Student: The target is an anti-sigma factor antagonist from Petrotogaceae: MKKEIYGNSATIFLQGRIDITNSEELRDELNELAENGIKRIFIDMSKLDYIDSSGLGRILYFFMNYKKKGGSMELHNVRNENVKKVIEIVKLDKIIPVREYDVE

The starting design is a 74-residue minibinder: DEEEEDEEEVFRSFLDILRMLAKQVGDPYLIDLVDRVERLFEENDEEGDDEVFDVFQLLLDKVLKKELEKERRQ

A model of the two together, with the target as the first chain:
């Protein structure tokens, strides 16, 4: 996973698949950012092609605890139609802010 | 700026959404899981973290499977 840190904000770039084989890595990357004092996390999903309940669960669990501690998190650039569908089915977009940007 | 009210509102909205999803599936076990999440989240800052994640993953998995199964039958 690629990360970019800017001040007290960071972006994690997801790509390919997030499933049980790598959802713990996602957890660890998010936790590391919070432990290092990052206050705003953006999860860029522009190159994410697949996510399952394990990946969604890691994001959701982290969000709840991070928000409770005063952090903020948003999901950015959900492009893949299957990923969009999964997010909408579980209503994650009603819980975590989802934003789309022109990447020009 | 002040995000405190937004934080509690987000948590409350989240629990309401989870409860709604559990009811749509129609599985009393999922409703019980939502109640456990609420208790664990309110009571435990640390020691309940693995259990809370397990409950989230299980709930989301059952919702996804149910909704995707419903679409396939149409």
């Amino acid at each position: 996973m690629k990360k970019e840190i800017y001040g007290n904000s960071a972006t994690i770039f997801l790509q390919g698949r997030i499933d049980i084989t790598n959802s713990e890595e996602l957890r660890d990357e998010l936790n590391e950012l919070a432990e290092n004092g990052i206050k705003r996390i953006f999860i860029d999903m522009s190159k994410l092609d697949y996510i399952d309940s394990s990946g969604l669960g890691r994001i959701l669990y982290f969000f709840m605890n991070y928000k409770k501690k005063g952090g903020s998190m948003e999901l950015h650039n959900v492009r893949n139609e299957n990923v969009k569908k999964v997010i909408e089915i579980v209503k994650l977009d009603k819980i975590i802010p989802v934003r789309e940007y022109d990447v020009e | 700026d002040e995000e405190e009210e937004d934080e509690e509102e987000v948590f409350r909205s989240f629990l309401d959404i989870l409860r709604m999803l559990a009811k749509q599936v129609g599985d009393p076990y999922l409703i019980d899981l939502v109640d456990r999440v609420e208790r664990l989240f309110e009571e435990n800052d640390e020691e309940g973290d693995d259990e809370v994640f397990d409950v989230f993953q299980l709930l989301l998995d059952k919702v996804l499977k149910k909704e995707l199964e419903k679409e396939r039958r149409q």

Where do they meet?

Tutor: Binder helices 1 and 3, with some help from helix 2, lie against a mostly helical target surface. It includes nonpolar Leu60, Met64, Val86, Ile89, Val90 and Ile95, along with Tyr61 and several lysines. All structures and binding outcomes here come from computation, not experiment.

Student: Taking the start as the current lead, what does Ser13Met do in binder helix 1?

Tutor: The mutant ranks about the same. Serine has no consistent partner and methionine only grazes target Lys94, so the lead stays.

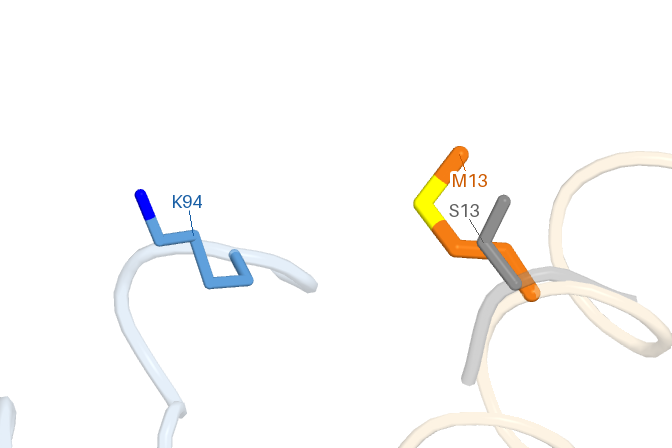
Ser13Met beside target Lys94, with old side chains gray, new ones orange and target residues blue. In every panel, a dashed line is a polar contact in that particular model; the discussion ignores those that don't recur across predictions.

Student: And Leu60Val, in binder helix 3?

Tutor: It underperforms in silico. Valine still meets target Ser53, Leu56 and Val90, but being shorter, it probably fills that space less snugly.

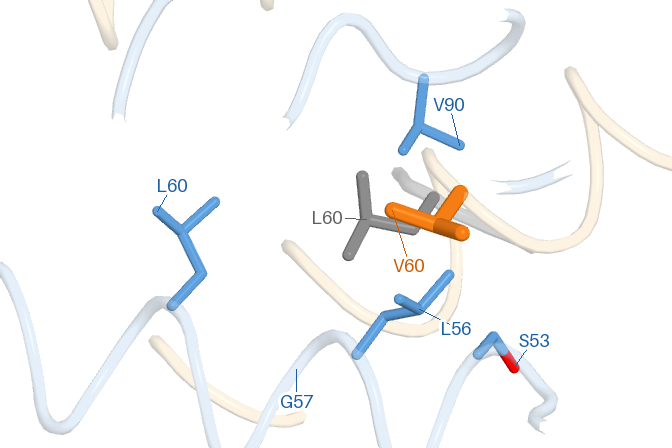
Leu60Val with target Ser53, Leu56 and Val90.

Student: What about Ile17Thr, Phe41Tyr, Leu64Lys and Leu68Tyr together?

Tutor: This mutant ranks far worse, and no reliable binding mode emerges. Binder Leu64 originally rests against target Val86, Ile89 and Val90, and binder Ile17 against target Ile95. Charged or polar replacements may suit those greasy surfaces poorly, though no single mutation can be blamed.

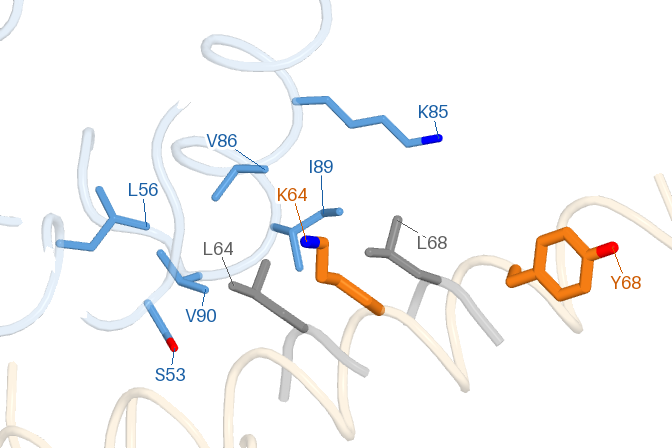
Leu64Lys and Leu68Tyr near target Val86, Ile89 and Val90.

Student: How does Glu71Arg fare?

Tutor: Predicted affinity holds level. Near the end of helix 3, a salt bridge to target Lys85 gives way to packing against target Ile89, apparently an even trade.

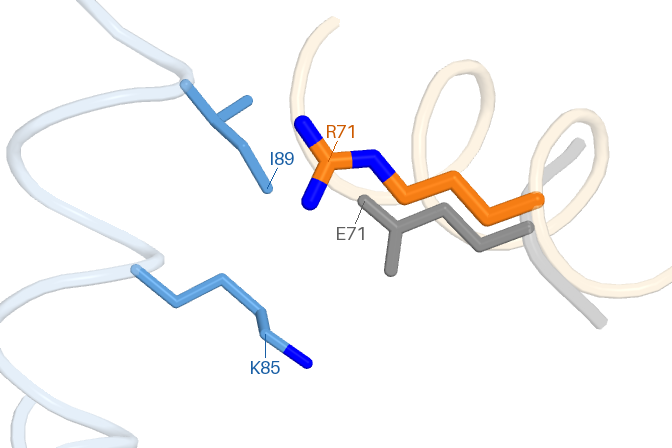
Glu71Arg with target Lys85 and Ile89.

Student: Val10Ile, Phe14Arg, Asp49Ala and Val63Ser?

Tutor: Predicted affinity falls sharply, and the binder cannot be placed with confidence. Phe14Arg is a plausible suspect, putting charge where a ring covered target Leu60, Met64 and Ile95. But Asp49Ala also removes the side chain bonding to target Tyr61.

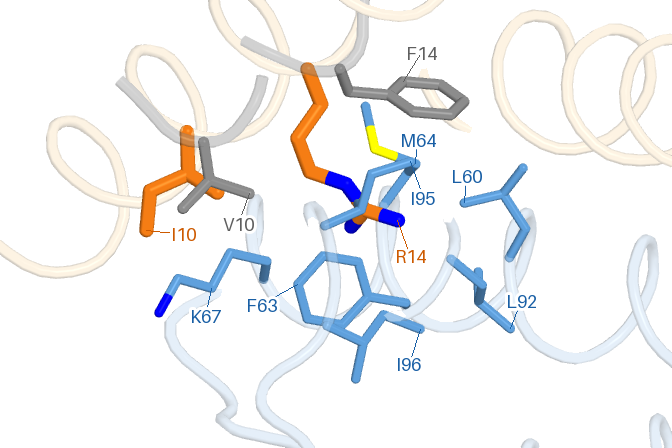
Phe14Arg and Val10Ile overlaid on the lead's pose, near target Leu60, Phe63, Met64 and Ile95.

Student: Phe41Ala, Asp49Thr, Phe53Leu and Glu71Arg?

Tutor: They come out far behind in the prediction. Alanine loses the binder's hold from helix 2 on target Met64 and Lys68, and the new leucine shifts from target Arg58 to Tyr61. Threonine keeps the hydrogen bond to target Tyr61. Arginine now sits near the like charge of target Lys85, though it was tolerated alone. Removing both aromatic rings may be the larger cost.

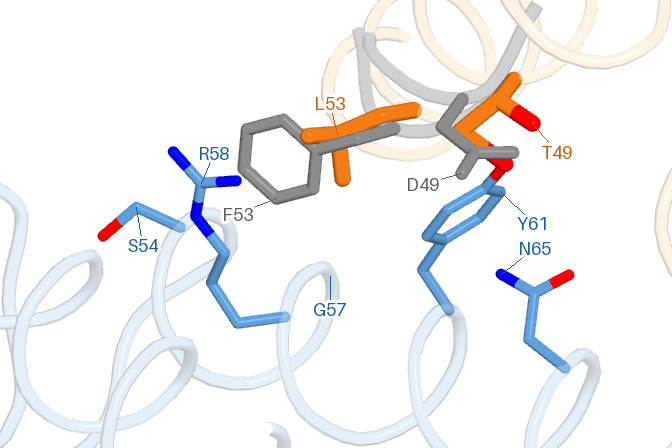
Phe53Leu and Asp49Thr near target Gly57, Arg58 and Tyr61.

Student: Glu7Gln, Phe41Tyr, Val63Arg and Leu64Met?

Tutor: The combination ranks worse. The tyrosine no longer packs against target Met64, while the methionine exchanges target Ile89 for Asp52, a less natural partner for a nonpolar chain. Either could contribute, even with the arginine now reaching target Ile89.

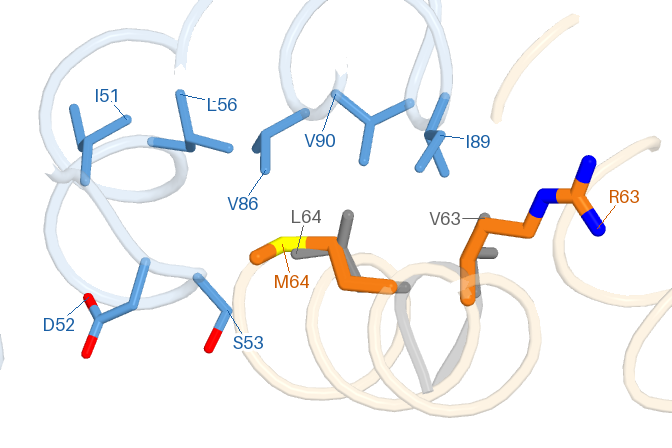
Leu64Met and Val63Arg near target Asp52, Val86, Ile89 and Val90.

Student: Ser13Met, Gly48Ala, Phe53Tyr and Phe56Leu?

Tutor: This mutant outperforms the start in silico and becomes the current lead, carrying all four forward. Binder Tyr53 keeps its packing on target Gly57 and Arg58 while adding a hydrogen bond to the backbone of target Ser54. Binder Gln57 also gains one, to target Ser53. The smaller binder Leu56 retains only target Tyr61, and binder Ala48 has no regular partner but may steady helix 3. Individual credit is unresolved.

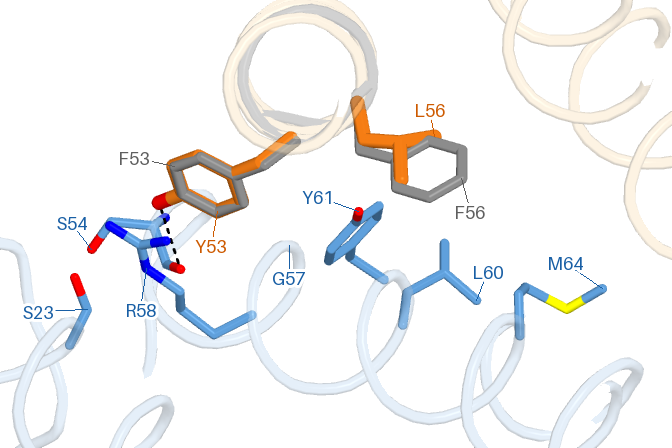
Phe53Tyr and Phe56Leu near target Ser54, Gly57, Arg58 and Tyr61.

Student: What happens with Asp49Asn?

Tutor: The ranking hardly moves. Asparagine preserves the packing and hydrogen bonding with target Tyr61 and adds a backbone bond, so the negative charge seems dispensable.

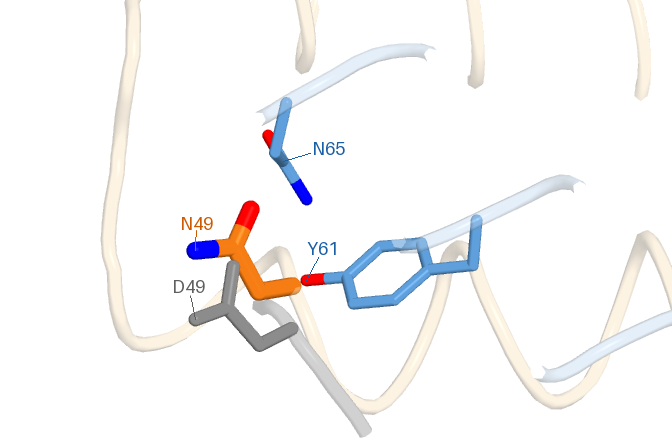
Asp49Asn with target Tyr61 and Asn65.

Student: Leu60Ser with Leu64Thr?

Tutor: The pair underperforms badly in silico, leaving no trustworthy pose. These binder leucines together cover target Leu56, Val86, Ile89 and Val90. Small polar side chains probably cannot bury that patch.

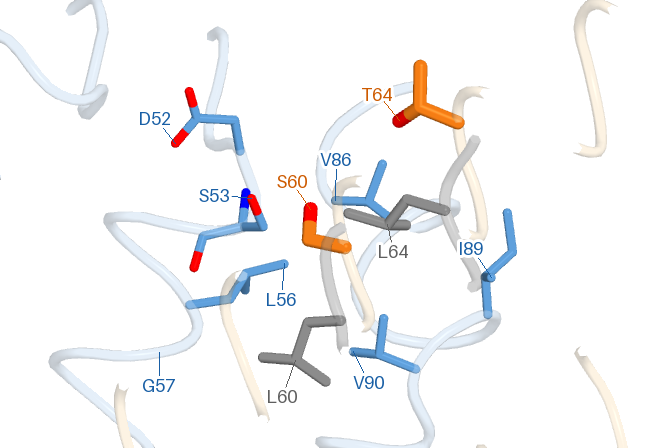
Leu60Ser and Leu64Thr overlaid on the lead's pose, near target Leu56, Val86, Ile89 and Val90.

Student: Leu21Met, Asn44Leu, Tyr53Phe and Asp61Met?

Tutor: Predicted affinity falls. Binder Met21 keeps the leucine's partners, but Tyr53Phe gives up the hydrogen bond to target Ser54, and binder positions 57 and 61 lose theirs to target Ser53. That suggests this polar edge rewards hydrogen bonding.

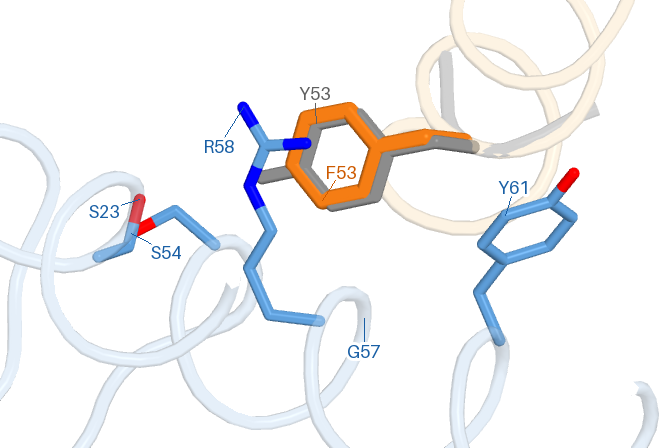
Tyr53Phe with target Ser54, Gly57 and Arg58.

Student: Glu2Thr with Phe14Met?

Tutor: They tie with the current lead, roughly, and neither is kept. Methionine covers target Leu60, Met64 and Ile95 as the ring did, while threonine drops a salt bridge to target Lys67. Opposing effects could be cancelling.

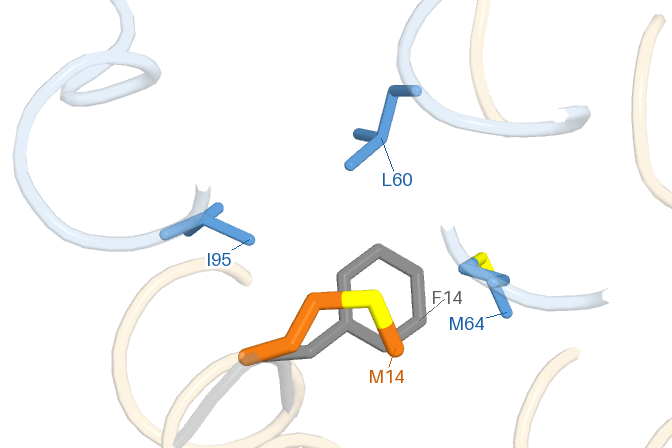
Phe14Met with target Leu60, Met64 and Ile95.

Student: And Leu64Tyr alone?

Tutor: It ranks far worse. Tyrosine keeps target Val86 but loses Ser53, Ile89 and Val90, and hydrogen bonds elsewhere disappear too. The site appears to favor leucine's compact nonpolar shape, with the ring perhaps disturbing the wider fit.

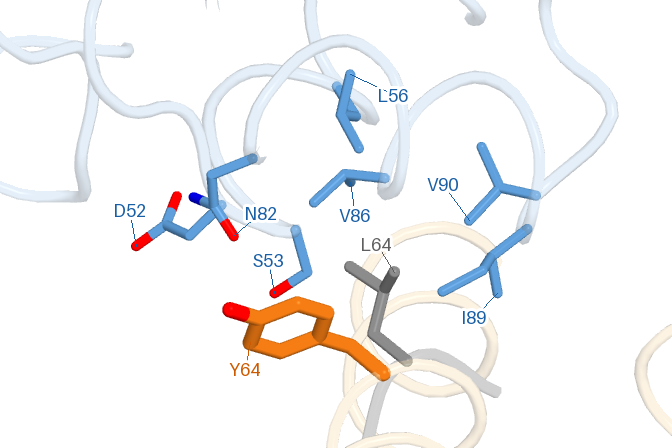
Leu64Tyr near target Ser53, Val86, Ile89 and Val90.

Student: Asp6Arg with Ile17Tyr?

Tutor: The mutant comes out ahead in the prediction, and both mutations join the current lead. Where aspartate had no lasting contact, arginine reaches target Gly70 and hydrogen-bonds to the backbone of target Lys68. Tyrosine keeps target Ile95, trades Lys91 and Lys94 for Leu60, and bonds to the target backbone at Val90. Helix 1 seems to resettle between these anchors, with binder Phe14 now touching only target Met64. Either mutation could drive the gain.

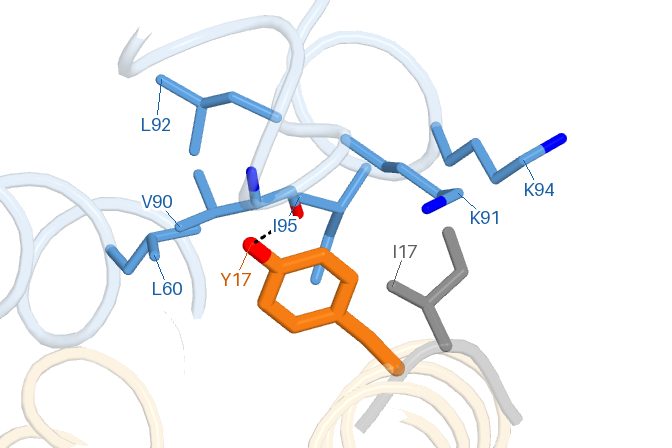
Ile17Tyr near target Leu60, Val90 and Ile95.

Student: Glu7Ile?

Tutor: Predicted affinity is essentially unchanged. Glutamate leans on target Lys68, whereas isoleucine just brushes it and binder Phe11 picks up the contact. This looks like a tolerant edge position.

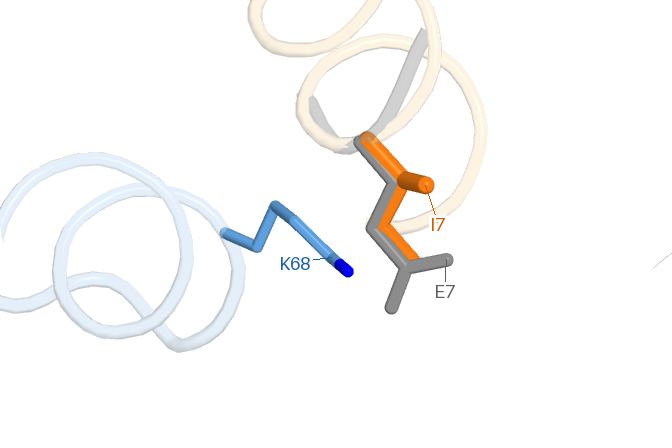
Glu7Ile with target Lys68.

Student: What does Phe14Met do by itself in this background?

Tutor: Predicted affinity rises, making this the current lead. Methionine reaches target Ile95 as well as Met64. Binder Asp49 also swaps a hydrogen bond to target Tyr61 for a salt bridge with target Lys68. A flexible chain may suit the resettled helix, although the earlier tie also involved Glu2Thr, so the background may not be the whole explanation.

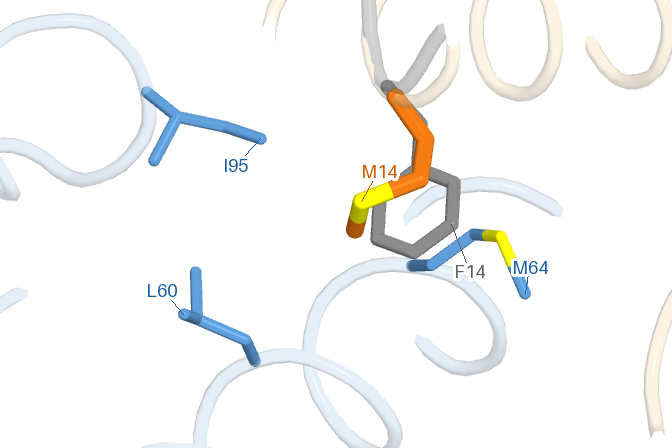
Phe14Met near target Leu60, Met64 and Ile95.

Student: Glu7Val, Tyr17Phe, Leu21Phe and Tyr53Phe?

Tutor: This set comes out far behind in the prediction. Losing the hydroxyls removes binder Tyr17's bond to the backbone of target Val90 and binder Tyr53's bond, by now to target Arg58. Binder Phe21 loses target Val90, and binder Arg6 lets go of target Lys68 and Gly70. The hydroxyls plausibly help position both helices, but their share is not isolated.

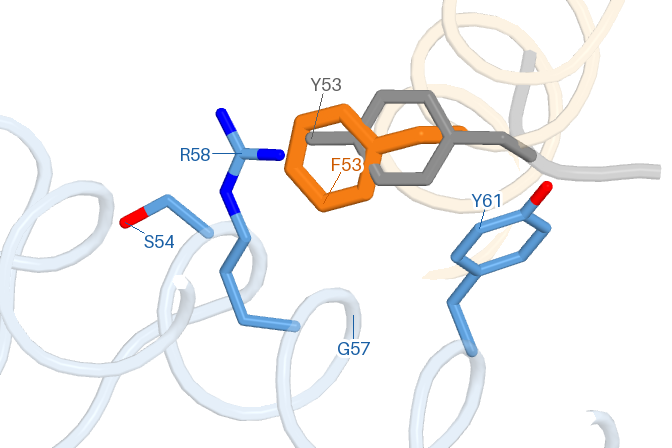
Tyr53Phe near target Gly57, Arg58 and Tyr61.

Student: Gln24Lys with Asp49Asn?

Tutor: They rank about even with the current lead, which stays. Lysine gives up hydrogen bonds to target Ile89 and Lys91, packing on the former and nearing the latter's positive charge. Asparagine replaces the salt bridge with hydrogen bonds to target Asn65 and Lys68, which may compensate.

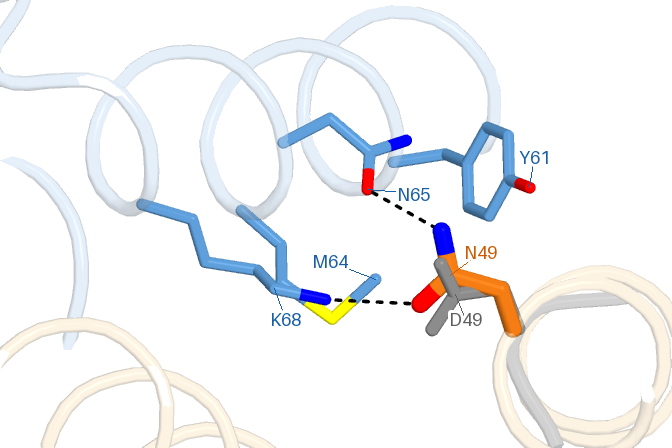
Asp49Asn with target Tyr61, Asn65 and Lys68.

Student: Which design is best overall?

Tutor: The one carrying Asp6Arg, Ser13Met, Phe14Met, Ile17Tyr, Gly48Ala, Phe53Tyr and Phe56Leu. It ranks far better than the start, with a confidently predicted interface: DEEEEREEEVFRMMLDYLRMLAKQVGDPYLIDLVDRVERLFEENDEEADDEVYDVLQLLLDKVLKKELEKERRQ

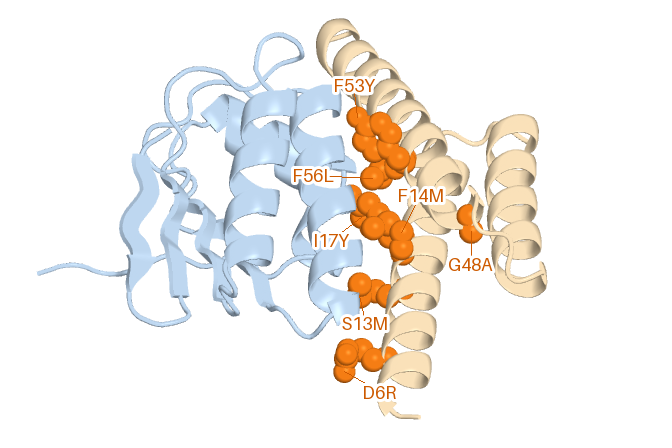
The final complex, with the target pale blue, the binder pale orange and mutated side chains as orange spheres.

Student: So what does this target want from a binder?

Tutor: The predictions favor leucines at binder positions 60 and 64, covering target Leu56, Val86, Ile89 and Val90. They also favor a nonpolar residue at binder position 14, here methionine, against target Met64 and Ile95.

Around that core, they prefer side chains that both pack and hydrogen-bond: binder Tyr17 at the backbone of target Val90, binder Tyr53 near target Ser54 and Arg58, and binder Arg6 at the backbone of target Lys68. Those preferences are less certain because they come from combined mutations. Binder position 49 accepts aspartate or asparagine beside target Tyr61, and positions 7 and 71 show some latitude.

Avoid shortening binder Leu60 or putting tyrosine at position 64. The combined mutants also argue against charged or small polar residues in the core, and against stripping the hydroxyls from binder Tyr17 and Tyr53.